# Nanobody variants against chemotaxis protein CheX

Target, CheX from Bacillaceae: MTEALLNGMISAISQTIPLEHSINKTSPIGDSILIDFGVFIGFTGDVKGKLLFSGDNSLFAYIGKALYGMELEGEMLVSFSGELGNMLAGGFSTSIESDKINIDITAPTIMEGHTAITGFKDGVKIPVEFPHSRHLAVFLLLD

Starting nanobody, numbered sequentially along the chain: QVQLQESGGGLVQAGGSLRLSCAASGNTSGLNILGWYRQAPGKEREFVAAIDSSLATLYADSVKGRFTISRDNAKNTVYLQMNSLKPEDTAVYYCASPLPGYWGQGTQVTVSS

Here is the predicted structure of the unmutated complex.
Amino acid sequence: MTEALLNGMISAISQTIPLEHSINKTSPIGDSILIDFGVFIGFTGDVKGKLLFSGDNSLFAYIGKALYGMELEGEMLVSFSGELGNMLAGGFSTSIESDKINIDITAPTIMEGHTAITGFKDGVKIPVEFPHSRHLAVFLLLD
Amino acid sequence: QVQLQESGGGLVQAGGSLRLSCAASGNTSGLNILGWYRQAPGKEREFVAAIDSSLATLYADSVKGRFTISRDNAKNTVYLQMNSLKPEDTAVYYCASPLPGYWGQGTQVTVSS
């Protein structure tokens, strides 16, 4: 089950983000996650959990510039970040259907400020590295 | 599937104004950020302006103060008001939603001196 979810998320990242990147070794996570900025999306169905796409503003602006030809900032950057999270979660949902895992995803929630995420049973961190030391951390959290 | 259709291009004298429209049709419920791009002959396509569903805007420096992007969410239509036009603004103007990747066919704007 977890391997199918992990591979589905990796596939969604590659299909959604049109930039060279590397997926570094995944790691287990502790009882809590600390983030400064991210997109939080829940899912329910055959499995229940949460997706968290975390990175700083420069990371999201970098991805946004590749797609929009302009460095996004302010409210536009927040709007883009939510849309990116939505596309990644949708891609994840679609990808795991091939393993007969059906889920429903929620609307994205933007998380700003120093935030602790708790209340998950298990989870994995999928580190995604982009050029110039830009990092997206994808958290796949199971309830 | 989404289709984006530009209109309102044409020939105008330097210092004049044009208003471009971009009508979105099809399954438009997922469209958030829409933008205008332009491409002059022999040049790369460049960003002009963008607007999201909450009406936040962003402009390229070359058009700030002269161009205004606006949006009517009920009509699924985005507008570009172009004032104080210069010959350097001559280009094909494209409406786009780069995520998830929809582009219009373009409308020609020609500014004569």

All structures and binding outcomes here are computed, and none comes from an assay.

## Variant 1

If I33V, D52R, T57K and L58F are engineered into the starting binder, the first reference, CheX is predicted to find it a far looser partner. No reliable complex emerges. In the reference, binder I33 rests against target Y68, M76 and F80, and binder D52 hydrogen-bonds to target S79. A shorter valine and a long, cationic arginine may disturb both sites.

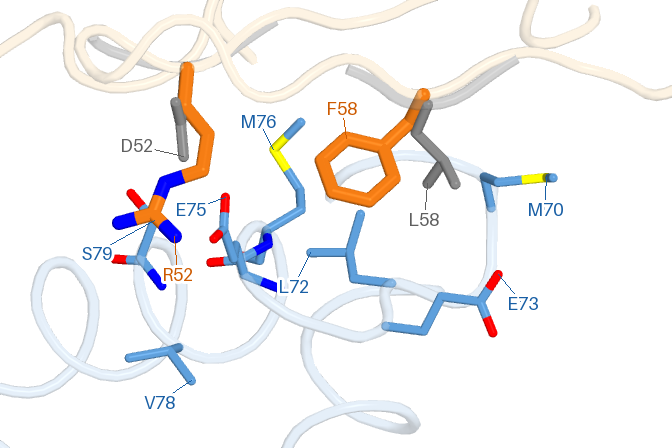
L58F and D52R overlaid on the earlier pose near target M70, L72, M76 and S79, with old side chains gray, new ones orange and target residues blue. In every panel, a dashed line is a polar contact in that particular model; only those that persist from model to model count as bonds in the text.

## Variant 2

For A56K, T57S, Y59F and P98G, the computed call is much worse. Binder A56 originally touches target E75, and binder P98 touches target Y68. Lysine could in principle pair with the glutamate, while glycine strips a contact surface and loosens CDR3, but the model gives no dependable pose to inspect.

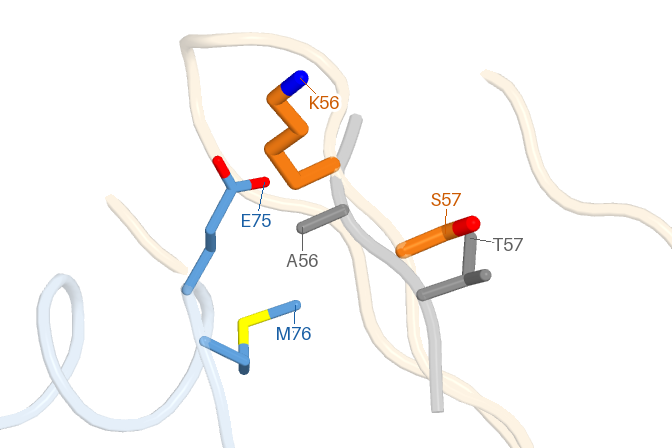
A56K and T57S beside target E75 and M76.

## Variant 3

The combination I33N, D52S, A56W and P98I is predicted to be strongly unfavorable, with no trustworthy binding mode. Asparagine puts a polar amide where binder I33 meets hydrophobic target side chains. That is a plausible cost, though it cannot be separated from the other mutations.

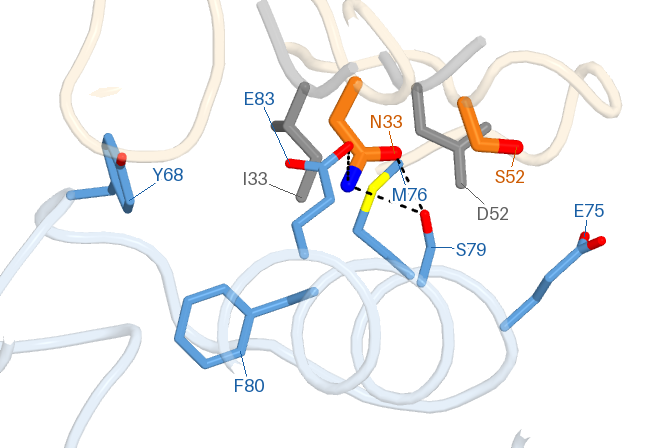
I33N and D52S near target Y68, M76, S79 and F80.

## Variant 4

In predicted binding, the S53G, L58N variant is improved, and it becomes the reference. Both mutations lie in CDR2, but position 53 has no stable target contact before or after. Binder L58 lay against target M70 and L72; N58 keeps M70 and hydrogen-bonds to the backbone of E71. An amide may suit this loop's exposed backbone. Binder N32, F47 and A50 also gain contacts with target E83, G69 and M70, respectively.

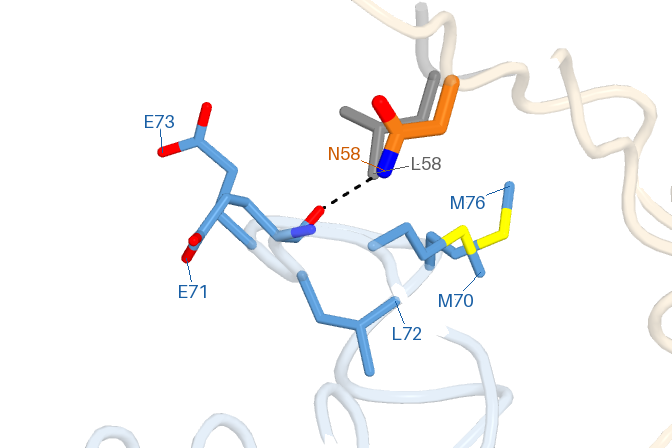
L58N beside target M70, E71 and L72.

## Variant 5

The complex with the A50P, L99F variant is modelled as much weaker than the reference. In CDR3, F99 reaches further than leucine, adding target T16, L67, F80 and L84 while leaving E83. Binder P50 adds target M76, and the N58 hydrogen bond shifts from target E71 to E73. Broader contact does not account for the decline; proline may strain its strand, or the ring may fit poorly.

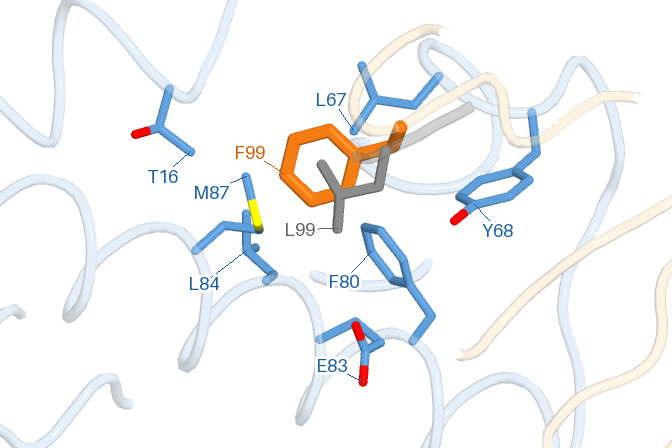
L99F among target T16, L67, Y68, F80, L84 and M87.

## Variant 6

With A56R and L99M built in, CheX is expected to find the binder a looser partner. Binder R56 forms a salt bridge with target E75, and M99 trades target E83 for L67 and L84. Binder I33 and D52 both lose packing against target S79. An exposed salt bridge may be worth too little to offset two more flexible side chains.

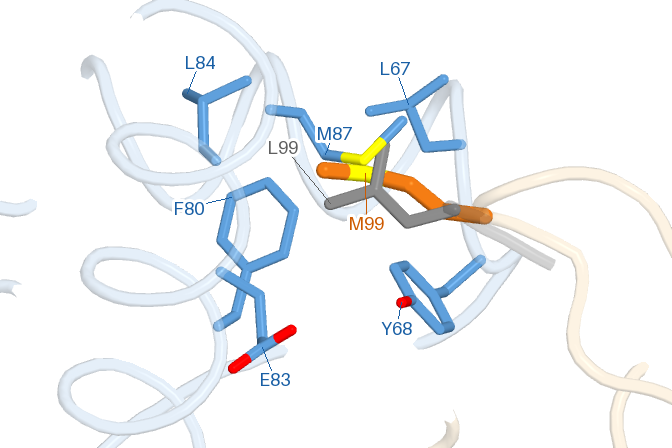
L99M near target L67, Y68, L84 and M87.

## Variant 7

For S29F, L31F, P98I and P100G, the computed call is better, and all are carried into the new reference. Binder I98 keeps proline's contact with target Y68 and adds M70, a good chemical match for a branched hydrophobe. F29, F31 and G100 make no lasting target contact, so any contribution from them is probably conformational.

Binder L99 gains target F80, N58 moves from target M70 to M76, and N32 hydrogen-bonds to target S79, although binder I33 loses Y68 and A50 loses M70. No single mutation can be credited.

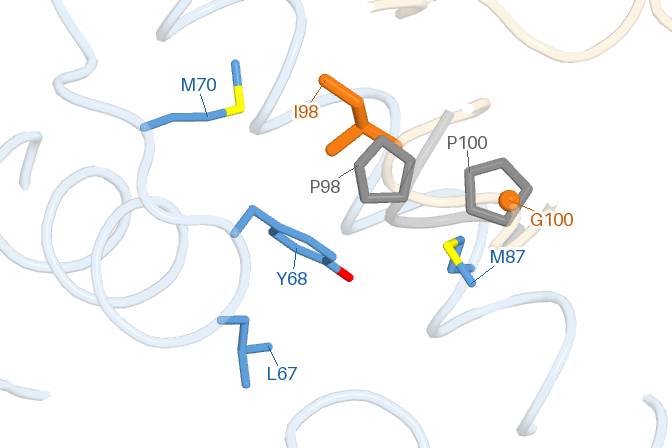
P98I and P100G near target Y68, M70 and M87.

## Variant 8

The pair N32D and L99T is predicted to be unfavorable. In CDR1, N32 hydrogen-bonds to target S79 and touches E83, whereas D32 does neither, perhaps because the glutamate repels it. The smaller, more polar T99 no longer reaches target L84, and framework Y37 loses its packing against target Y68.

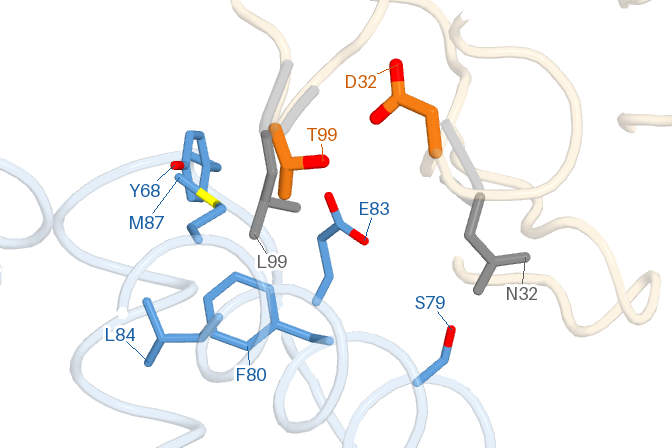
L99T and N32D near target S79, E83 and L84.

## Variant 9

Modelled binding of the A50I, D52S variant is severely impaired. Binder I50 contacts target Y68 and M76, where alanine hardly reached the surface. S52 keeps target M76 but loses S79, and the hydrogen bond from binder N32 to S79 goes too. Binder F47 and I98 give up target G69 and M70, suggesting that bulk at position 50 displaces its neighbors.

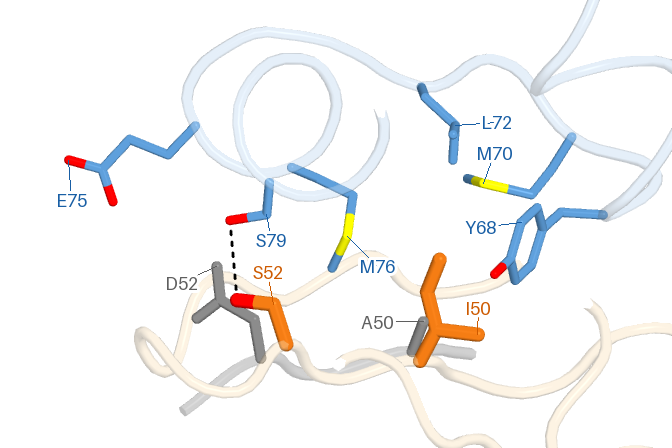
D52S and A50I near target Y68, M76 and S79.

## Variant 10

The G30Y, D52N variant is predicted to bind about as tightly as the reference, which is retained. Binder N52 resembles aspartate in shape and preserves both the packing on target M76 and the hydrogen bond to S79, so the charge appears dispensable. Binder Y30 adds a contact with target M87 without evident net benefit.

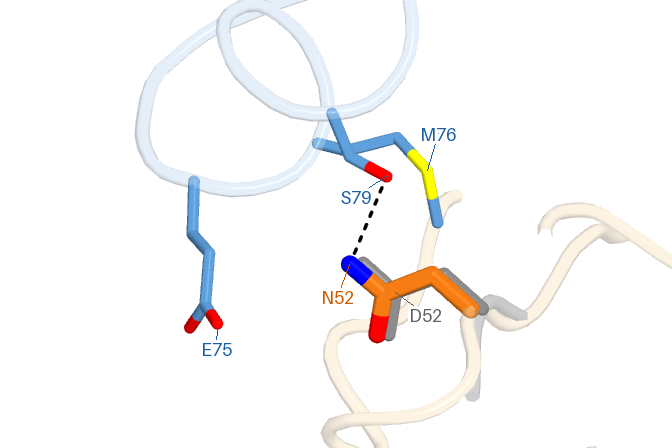
D52N beside target M76 and S79.

## Variant 11

If I33G and L99G are introduced, CheX is expected to find the binder a far looser partner. The model cannot place it with confidence. Both side chains normally meet target F80 and E83, with I33 also covering M76 and L99 covering Y68, L84 and M87. Deleting them probably empties the hydrophobic center of the interface.

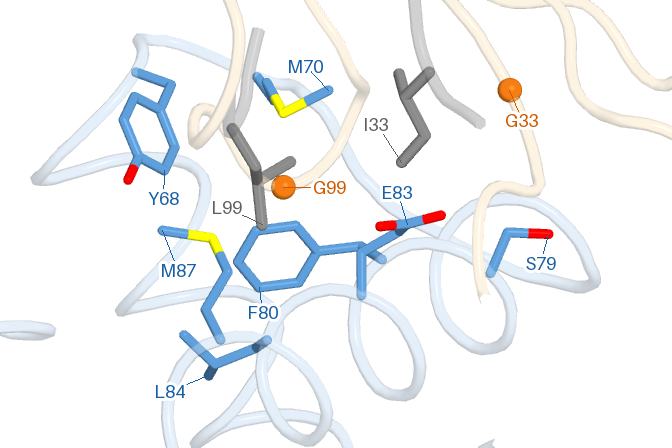
L99G and I33G near target Y68, F80, E83 and M87.

## Variant 12

For A56F, T57D, I98M and L99A, the predicted call is much worse. Binder A99 retains only target M87, and M98 keeps target Y68 but loses M70. Binder F56 settles against target E75 and M76, while D57 stays peripheral. The added CDR2 contact apparently cannot replace the lost CDR3 packing.

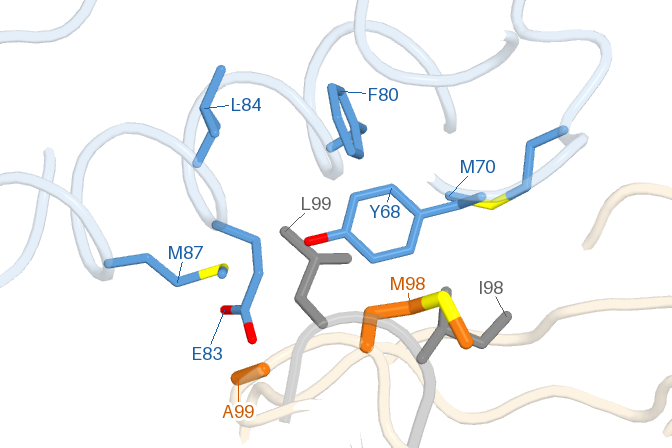
L99A and I98M near target Y68, M70, F80 and M87.

## Variant 13

Together, D52N and N58Q are computed to be unfavorable. The longer binder Q58 hydrogen-bonds to the backbone of both target E71 and E73. N52 keeps its hydrogen bond to target S79 but packs less against it, and binder I33 loses target E83. Since D52N is tolerated in variant 10, glutamine is the likelier cause, despite its extra bond.

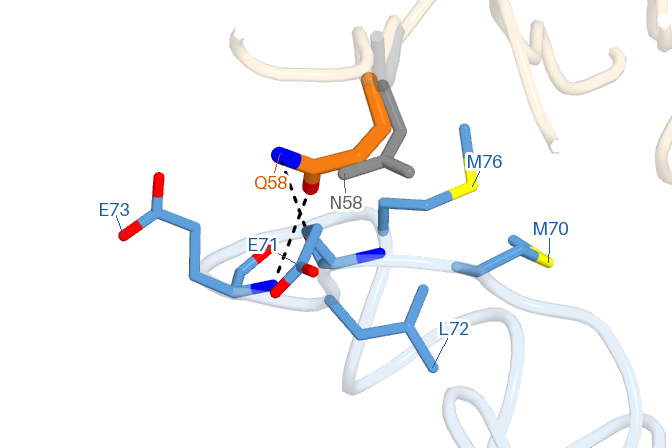
N58Q beside target E71, E73 and M76.

## Variant 14

In predicted binding, the G30H, D52F variant is greatly impaired. Binder H30 only grazes target M87. F52 lies on target M76, S79 and F80 but cannot hydrogen-bond through its side chain. Binder N32 also loses its bond to S79, and I33 loses M76, which suggests that the ring crowds CDR1.

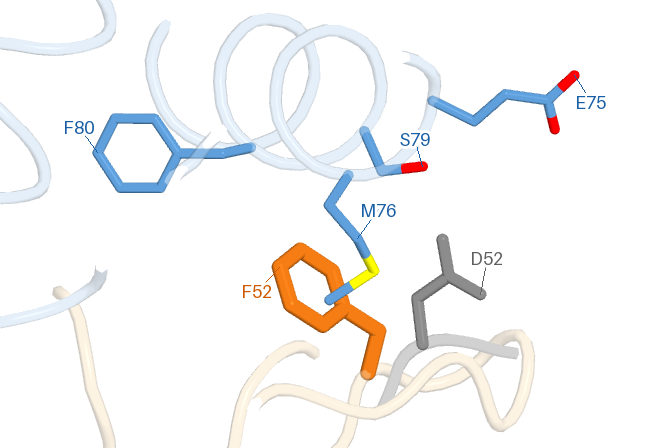
D52F against target M76, S79 and F80.

## Variant 15

The complex with the F31A, D52T, A56F, N58L variant is modelled as roughly as tight as the reference, which stays in place. Binder position 31 remains out of contact. The hydrogen bonds from binder positions 32, 52 and 58 all disappear, but L58 packs against target M70, E71 and M76, and F56 against E75. Nonpolar contact may compensate, so these bonds do not appear indispensable.

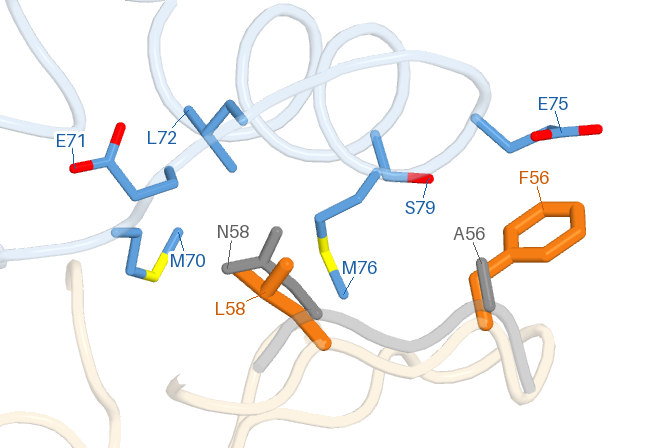
N58L and A56F near target M70, E71, E75 and M76.

## Variant 16

With G30S, I33V, N58G and I98V engineered in, CheX is predicted to find the binder a much looser partner. Binder S30 makes no stable contact, and V98 preserves target Y68 and M70. However, V33 loses target F80 and E83, and G58 loses the bond to target E71. Binder D61 also comes near E71, a possible repulsion. Truncation at 33 and 58 is the likeliest cost.

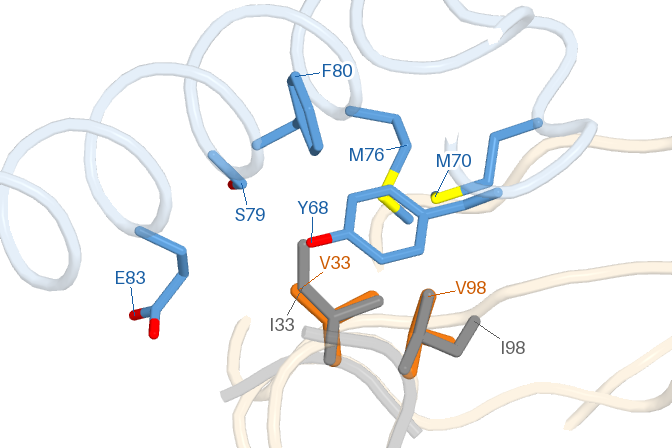
I33V and I98V near target Y68, M70, M76 and F80.

## Variant 17

For F31W, I33N, I51V and N58Y, the computed call is far worse, and no credible complex forms. Binder positions 31 and 51 have little or no target contact in the reference. More plausibly, N33 mismatches target M76 and F80, or Y58 is too bulky beside the target's E71 loop.

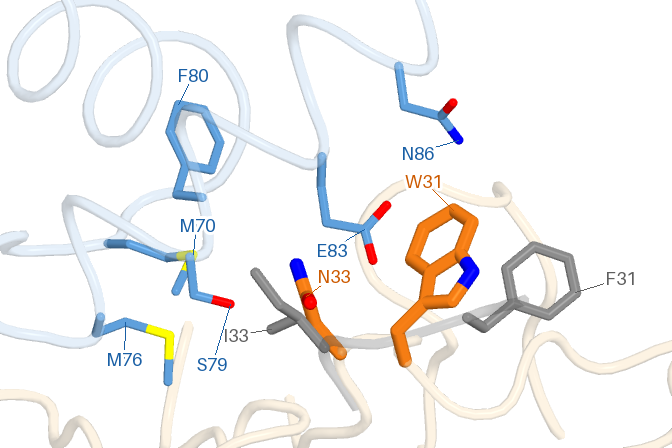
I33N and F31W overlaid on the earlier pose near target M76, F80 and E83.

## Variant 18

The set N32Y, A50R, I51R and D52N is predicted to be strongly unfavorable, leaving the binding mode unresolved. Tyrosine replaces the binder amide that bonds to target S79, and two arginines enter beside hydrophobic target M76. These are likelier causes than D52N, which is tolerated in variant 10.

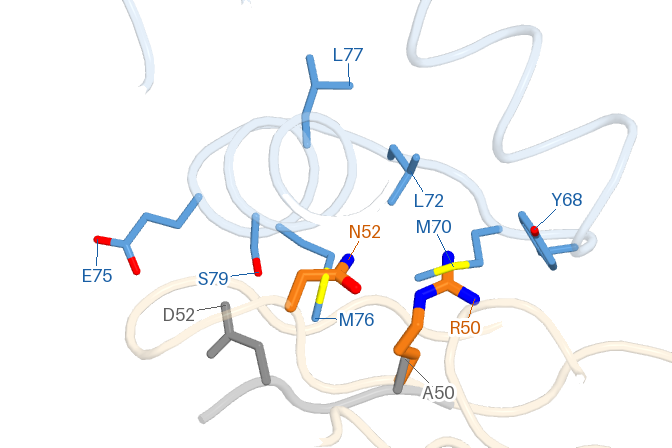
D52N and A50R overlaid on the earlier pose near target M70, M76 and S79.

## Final design and target preferences

The best design is variant 7, which carries S53G and L58N from variant 4 together with S29F, L31F, P98I and P100G. It is predicted to bind far better than the start, with a confidently modelled interface.

Final sequence: QVQLQESGGGLVQAGGSLRLSCAASGNTFGFNILGWYRQAPGKEREFVAAIDGSLATNYADSVKGRFTISRDNAKNTVYLQMNSLKPEDTAVYYCASILGGYWGQGTQVTVSS

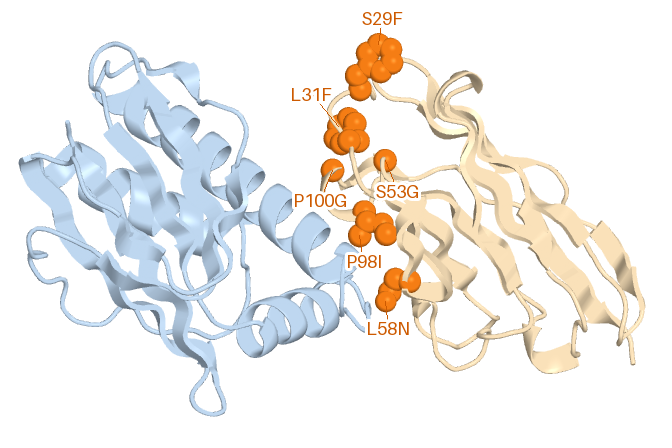
The final complex, with the target pale blue, the binder pale orange and side chains that differ from the start as orange spheres.

The predictions favor medium, branched hydrophobes against the CheX helices: binder I33 on target M76 and F80, I98 on target Y68 and M70, and L99 across target Y68, F80, L84 and M87. Every variant that replaces I33 or L99 fares worse, though each also carries other mutations. Framework Y37 and F47, never varied, cover the target's Y68 to M70 stretch.

Around this center, the predictions favor compact polar side chains: binder N32 and either D52 or N52 toward target S79, and N58 toward the backbone of target E71. Threonine at 52 with leucine at 58 is tolerated in one combination. They disfavor shrinking 33 or 99, enlarging A50, placing bulky residues at 52, and putting an acid at 32 near target E83. An added salt bridge, hydrogen bond or aromatic contact does not by itself ensure tighter predicted binding.